Tuning a minibinder against a helix-turn-helix protein

Our target is a helix-turn-helix domain-containing protein from Xanthomonadaceae.

Here is its sequence: MENLTASEIIDRLGGTAEVARICQIKSPSVSEWRSKGIPPARRQFLELLKPEAFAAPPAAVVRTFSDKRLSKRALRAKLGLNNDAQLAKMLQLRVELVEAWAEEDQVPSIPQVLRLLGIEEPPPSWRP

And here is the starting minibinder: SSDDERRLEQIEFQLKMNQNLLEWNEERIEYVEERIRRRRRRREDEEEEEEEEELEEDLEELLEARRSLLNRRRSLMELRDKVRNQ

The two are predicted to dock like this:
Amino acid sequence: MENLTASEIIDRLGGTAEVARICQIKSPSVSEWRSKGIPPARRQFLELLKPEAFAAPPAAVVRTFSDKRLSKRALRAKLGLNNDAQLAKMLQLRVELVEAWAEEDQVPSIPQVLRLLGIEEPPPSWRP
Amino acid sequence: SSDDERRLEQIEFQLKMNQNLLEWNEERIEYVEERIRRRRRRREDEEEEEEEEELEEDLEELLEARRSLLNRRRSLMELRDKVRNQ
């Protein structure tokens, strides 16, 4: 089994700011985790909270889509959407969550995005 | 023409993305409907009654999302036909 990188896990959890909120720490600390790795105690906490973020899909599928670097701006353009409210409605996400994604950063690897792109099929019990 | 090909490629991409969400939505609807059916057979107290109301609200949201996705699919198919027939 290939291990997900810390950056991939953070993206699956909703991005740097969301992980900082969940862990009640500052965003620069979470940004450091992308290169240094998630501290073991924090990793255990996050695995318990959202185990689906740590489930590895087939490595070939994940590498293909992660390497494409699809930004929020690019995704909106490809979908023919004009703003974040339209994107949030399509993904069944809160507008505030989608608005927090930086325009040029890769969209977070959350289940709604992964299912949209056909990369992963989250369990039907998963709630937005 | 290459412009028409590019437009059709974009429409097909949007149809595929829309279909991915429809399929997931259908799976979620089936899950919630099964949860509602099981709880109606075993309803015993007020706490279970409140959870059933939450499931029914979830179902309403999923059905509205399905309606929106079906409308978008129909619009995309109509646009595709227009580009193909010009």

Every structure and every shift in binding we discuss is a computer prediction, with no measurement behind it.

We begin with L55F+A65Y, both on the binder's second helix, and the modelled interface improves. Ala65 rests against the target's Gln92; tyrosine keeps that contact and adds a hydrogen bond to the backbone of the target's Met90. Neither side chain at position 55 has a steady partner, so the tyrosine is the likelier cause, though the changes come together and the pose shifts. This variant becomes our working design.

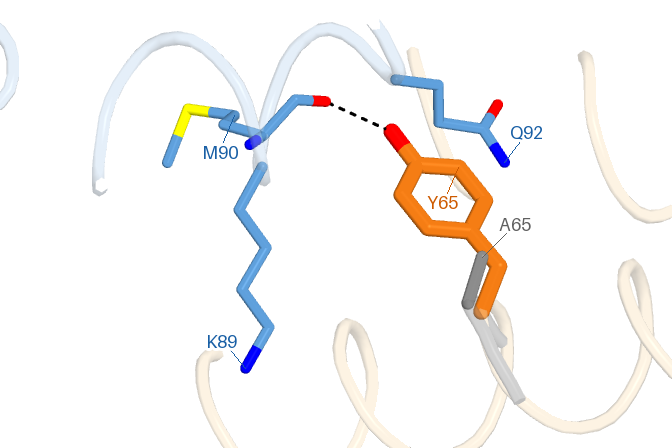
A65Y beside the target's Lys89, Met90 and Gln92, with the old side chain gray, the new one orange and target residues blue. Throughout, dashed lines are the polar contacts of just the one model drawn; the text counts only contacts that most of the models share.

With Y65F+R72L, the modelled interface deteriorates sharply. In the working design, Tyr65 and Arg72 hydrogen-bond to the target's backbone at Met90 and Leu79, respectively. Neither replacement side chain can do that, which may be why the binder can no longer be placed reliably. We keep neither change.

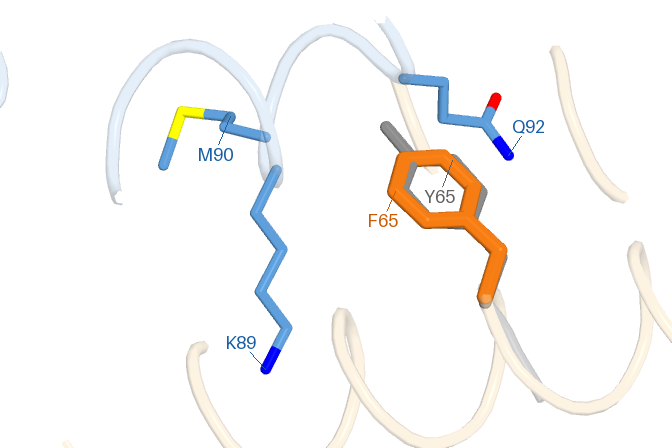
Y65F, overlaid on the earlier pose, near the target's Lys89, Met90 and Gln92.

Next comes W24F+Y65A, which brings a large deterioration in the modelled interface. On the first helix, Trp24 lies against the target's Arg115; in a shifted pose, Phe24 reaches Pro51 and Gln112 as well. Ala65 still meets the target's Gln92 but gives up the bond to Met90. That loss is a plausible cost, though we cannot separate it from the ring swap. The working design stands.

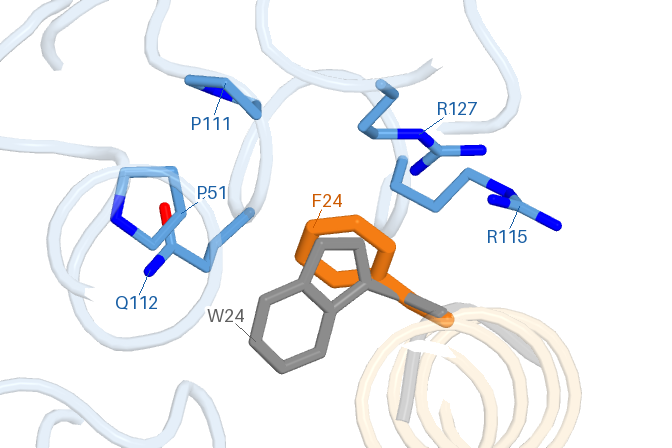
W24F, with the old binder overlaid on the new pose, among the target's Pro51, Gln112 and Arg115.

Now take Q10T+L21K, on the first helix. The modelled interface deteriorates badly, and we discard the variant. There is no trustworthy pose, so we reason from the old contacts. Leu21 nestles against the target's Arg115 and Leu116, where lysine would bring a positive charge beside another. Threonine may also be too short to keep Gln10's hydrogen bond to the backbone of the target's Ala77.

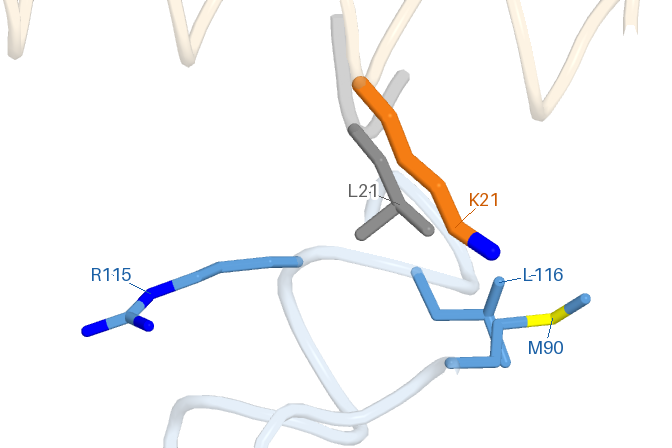
L21K, overlaid on the earlier pose, near the target's Met90, Arg115 and Leu116.

The variant F13L+Q14R+N20I+S68Q also makes the modelled interface much worse, and we drop it. Its placement is uncertain, but we know what is at stake. Phe13 leans on the target's Lys78, Gln14 hydrogen-bonds to the target's backbone at Lys78 and Leu79, and Asn20 does so at Leu116. An isoleucine side chain cannot make that bond, and arginine may fit poorly in glutamine's place. Ser68 only grazes the target's Lys89, so it has less to lose.

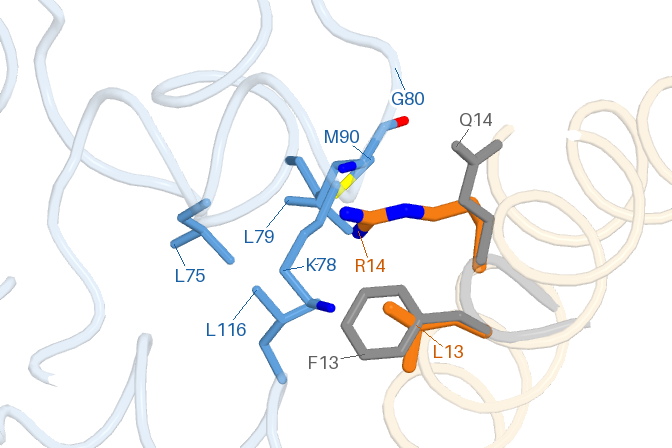
Q14R+F13L, overlaid on the earlier pose, near the target's Lys78, Leu79 and Leu116.

What about W24L+R72M? The modelled interface deteriorates steeply. Leucine removes the ring lying against the target's Arg115, and methionine cannot reproduce arginine's hydrogen bond to the target's Leu79. Without a dependable pose, either loss remains a suspect. We stay with the working design.

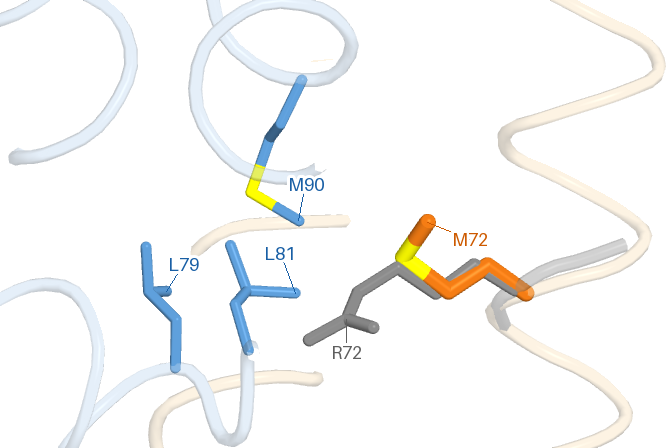
R72M, overlaid on the earlier pose, near the target's Leu79, Leu81 and Met90.

We turn to L21F+Y65W, and see a severe deterioration of the modelled interface. No convincing pose emerges. Phenylalanine may crowd the space beside the target's Arg115 and Leu116, while tryptophan lacks the hydroxyl that tyrosine offers the target's Met90. We set both aside.

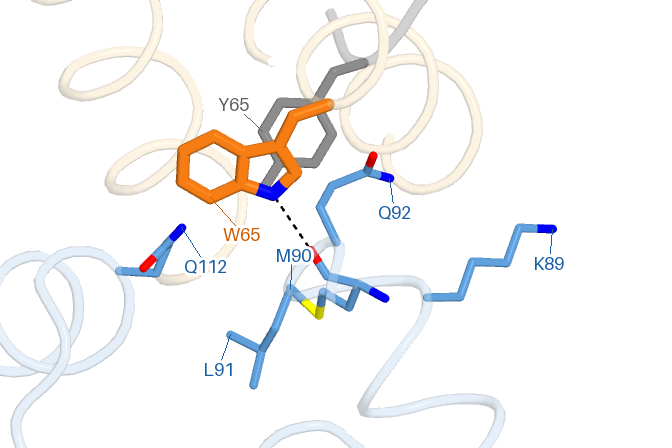
Y65W near the target's Met90, Leu91 and Gln92.

Under Q14L+W24F+Y65V+R72T, the modelled interface deteriorates heavily, so nothing carries forward. This variant replaces Gln14, Tyr65 and Arg72, which between them grip the target's backbone at Lys78, Leu79 and Met90. Their replacements are nonpolar or short. Lost hydrogen bonds are a reasonable guess, but the pose is unresolved, and we learn little about Phe24 itself.

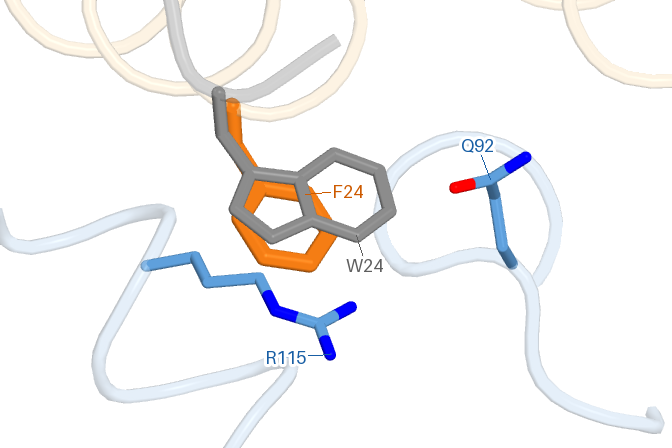
W24F, overlaid on the earlier pose, near the target's Gln92 and Arg115.

Now consider N18S+W24F+E51L+D58L. Here the modelled interface improves. On the second helix, Glu51 and Asp58 have no steady partners; as the pose shifts, Leu51 settles against the target's Ala41 and Arg42, and Leu58 against its Phe45 and Leu48. Phe24 keeps the target's Arg115 and adds its Trp126, while Ser18 just brushes its Met90. Covering a largely hydrophobic patch with leucines is an appealing explanation, though no change is tested alone. All four enter the working design.

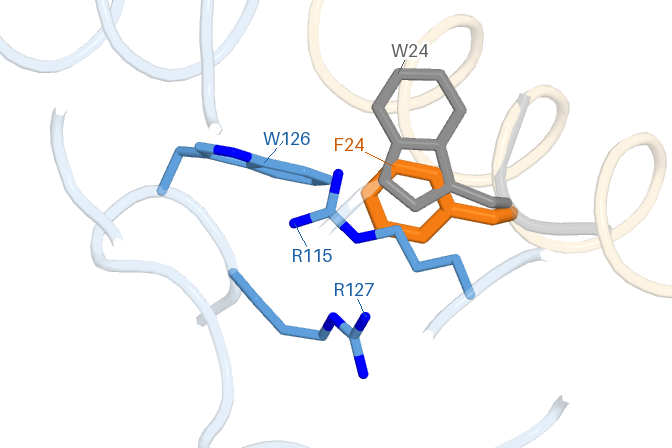
W24F, with the old binder overlaid on the new pose, beside the target's Arg115, Trp126 and Arg127.

From there, E50P+L51D+S68N+R72E causes the modelled interface to deteriorate greatly. Pro50 loses glutamate's salt bridge to the target's Arg42, and proline can also disrupt a helix. Asp51 loses leucine's contacts with the target's Ala41 and Arg42, and Glu72 lets go of its Leu79 and Met90. Position 68 stays marginal. With several losses and a shifted pose, the blame may be shared, and we reject the set.

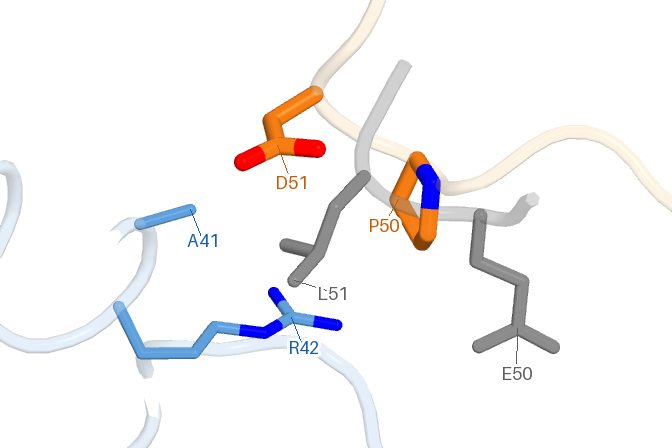
L51D+E50P beside the target's Ala41 and Arg42.

Our next variant is M17A+E54L, and it improves the modelled interface. Glu54 touches the target's Phe45; Leu54 also reaches Cys23 and Gln24, and a nonpolar side chain probably suits that aromatic neighbor better. On the first helix, Ala17 keeps only the target's Leu116, but the binder's Phe13 takes over methionine's contacts with Leu79 and Leu117. Either change could be helping, even as Glu50 loses its salt bridge to the target's Arg42. Both join the working design.

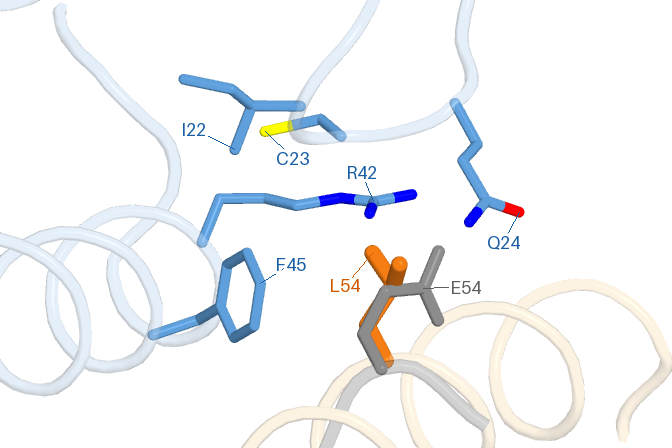
E54L among the target's Cys23, Gln24 and Phe45.

With N20Q+E57H, the modelled interface is essentially unchanged. Asn20 hydrogen-bonds to the target's backbone at Arg115 and Leu116, whereas the longer Gln20 bonds to and rests against Arg115, perhaps a fair exchange. His57 gives up only a faint contact with the target's Gln24. The working design stays as it is.

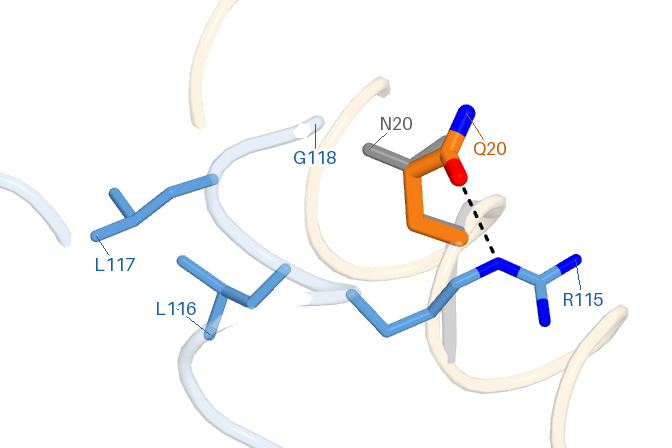
N20Q beside the target's Arg115, Leu116 and Leu117.

Then we have F55L+R72Y, where the modelled interface deteriorates. Phe55 by now sits against the target's Phe45, which leucine hardly reaches. Tyr72 preserves arginine's bond to the target's Leu79 and its contact with Met90. That points toward the lost ring at 55, although the binder's Asn20 and Phe24 also lose contacts and we cannot clear the tyrosine. We retain Phe55 and Arg72.

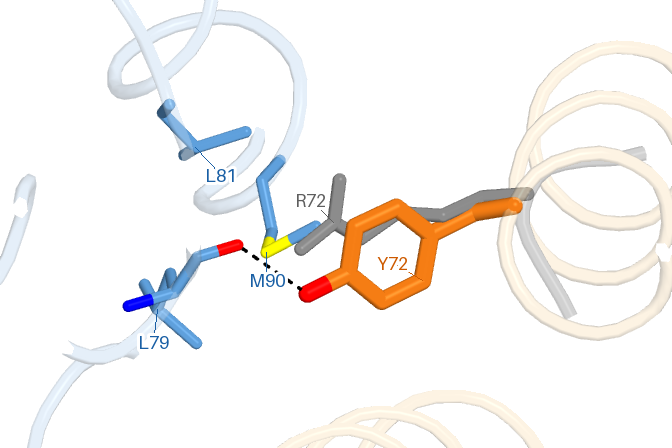
R72Y beside the target's Leu79, Leu81 and Met90.

The pair E57A+E61D leaves the modelled interface about level. Alanine drops a glancing contact with the target's Gln24, and Asp61, like the glutamate before it, only skims the target's Leu49 and Gln92. These second-helix positions appear peripheral, and we adopt neither change.

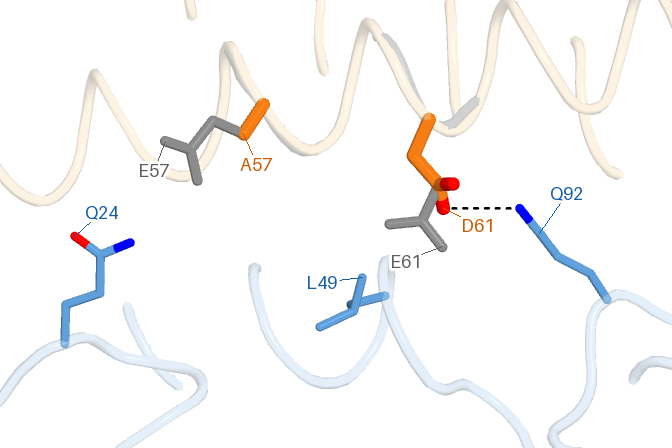
E61D+E57A near the target's Gln24, Leu49 and Gln92.

How does R35Q+L58Q fare? The modelled interface deteriorates, and we pass over it. Leu58 fits against the target's Phe45, Leu48 and Leu49, while glutamine keeps only Leu49. A polar amide is probably a poor match for that oily surface. On the first helix, Gln35 loses just a light touch on the target's Ala41.

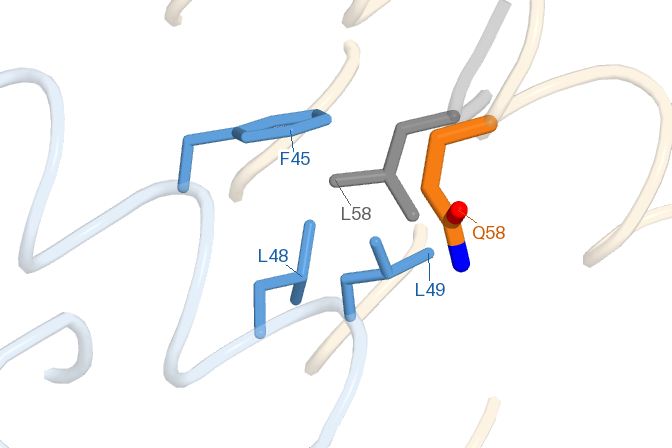
L58Q beside the target's Phe45, Leu48 and Leu49.

Moving to F13L+F24I+E27S+L51A, we find that the modelled interface deteriorates dramatically. Phe13 spans the target's Lys78, Leu79 and Leu117, but leucine scarcely reaches Lys78. Ser27 loses glutamate's salt bridges to the target's Arg115 and Arg127. Ile24 trades the target's Pro51 for Pro122 and Trp126, and Ala51 still meets its Arg42. The lost rings and lost charge could each contribute. We keep the working design.

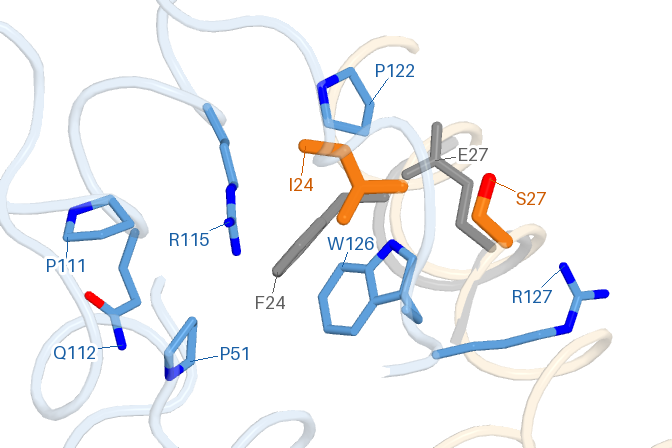
F24I+E27S among the target's Pro51, Arg115, Trp126 and Arg127.

For A17L+R35V, the result is a deterioration of the modelled interface. Leu17 reaches the target's Leu79, but the binder's Phe13 loses that residue and Leu117, and its Gln14 loses the bond to Leu79. Recall that Phe13 gains those contacts when Met17 gives way to alanine: a large residue at 17 may compete for the same space. Val35 stays at the fringe, and neither change is kept.

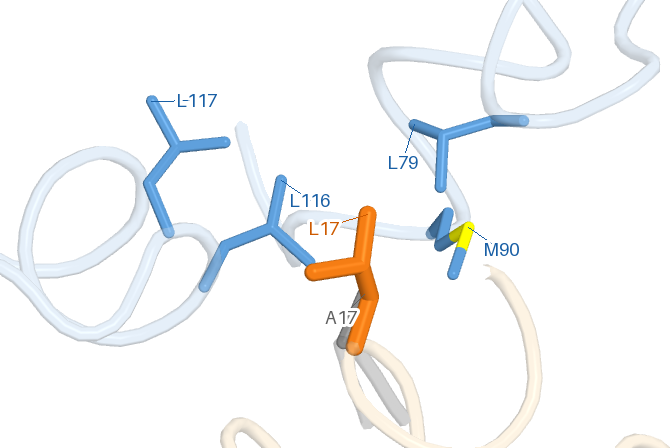
A17L among the target's Leu79, Leu116 and Leu117.

With F24V+Y65Q, the modelled interface deteriorates by a wide margin. Val24 holds the target's Arg115 but misses Pro51, and Gln65 holds the target's Gln92 but loses both its bond and its packing with Met90. Elsewhere, the binder's Glu27 loses its salt bridge to the target's Arg115. One or both rings seem to supply a reach and shape that these replacements lack.

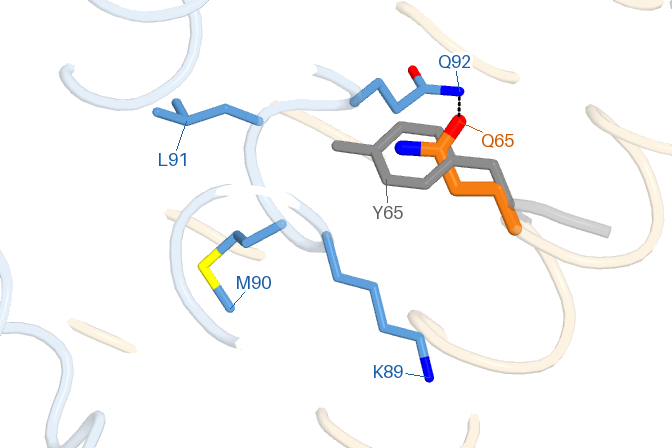
Y65Q beside the target's Met90, Leu91 and Gln92.

Our best design is therefore the working design reached with M17A+E54L. Altogether it carries M17A+N18S+W24F+E51L+E54L+L55F+D58L+A65Y, and its modelled interface is confidently placed and greatly improved over the start.

Here is its sequence: SSDDERRLEQIEFQLKASQNLLEFNEERIEYVEERIRRRRRRREDEEEEELEELFEELLEELLEYRRSLLNRRRSLMELRDKVRNQ

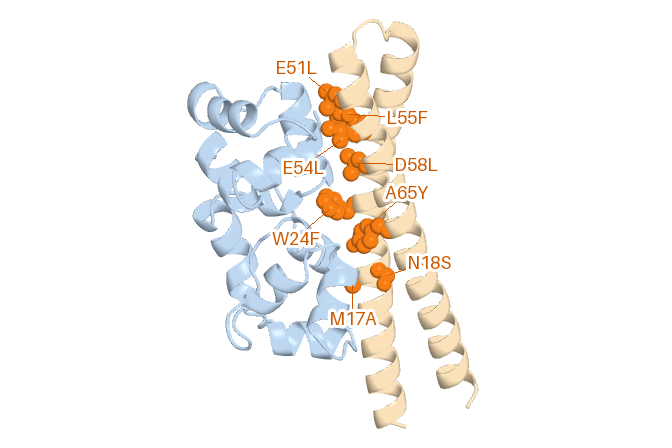
The whole final complex, with the target pale blue, the binder pale orange and side chains that differ from the start as orange spheres.

So what does this target want? On the binder's first helix, the predictions favor amides at 10, 14 and 20 that hydrogen-bond to the target's backbone. They favor Phe13 with a small neighbor at 17, along with Leu21 and an aromatic ring at 24, covering the surface around the target's Leu79, Arg115 and Leu116. An acid at 27 complements the target's Arg115 and Arg127, while the binder's Arg28, Tyr31 and Val32, never varied here, gather around the target's Leu48.

On the second helix, the predictions favor Leu51, Leu54, Phe55 and Leu58 as a hydrophobic face around the target's Phe45, with Tyr65 and Arg72 reaching for the target's backbone at Met90 and Leu79. Binder positions 57 and 61 look tolerant. They disfavor removing those backbone bonds, replacing the rings with aliphatic side chains, crowding position 17, and putting charged or polar groups at 21, 51 or 58. Because every variant combines changes, each preference remains an inference about predicted binding.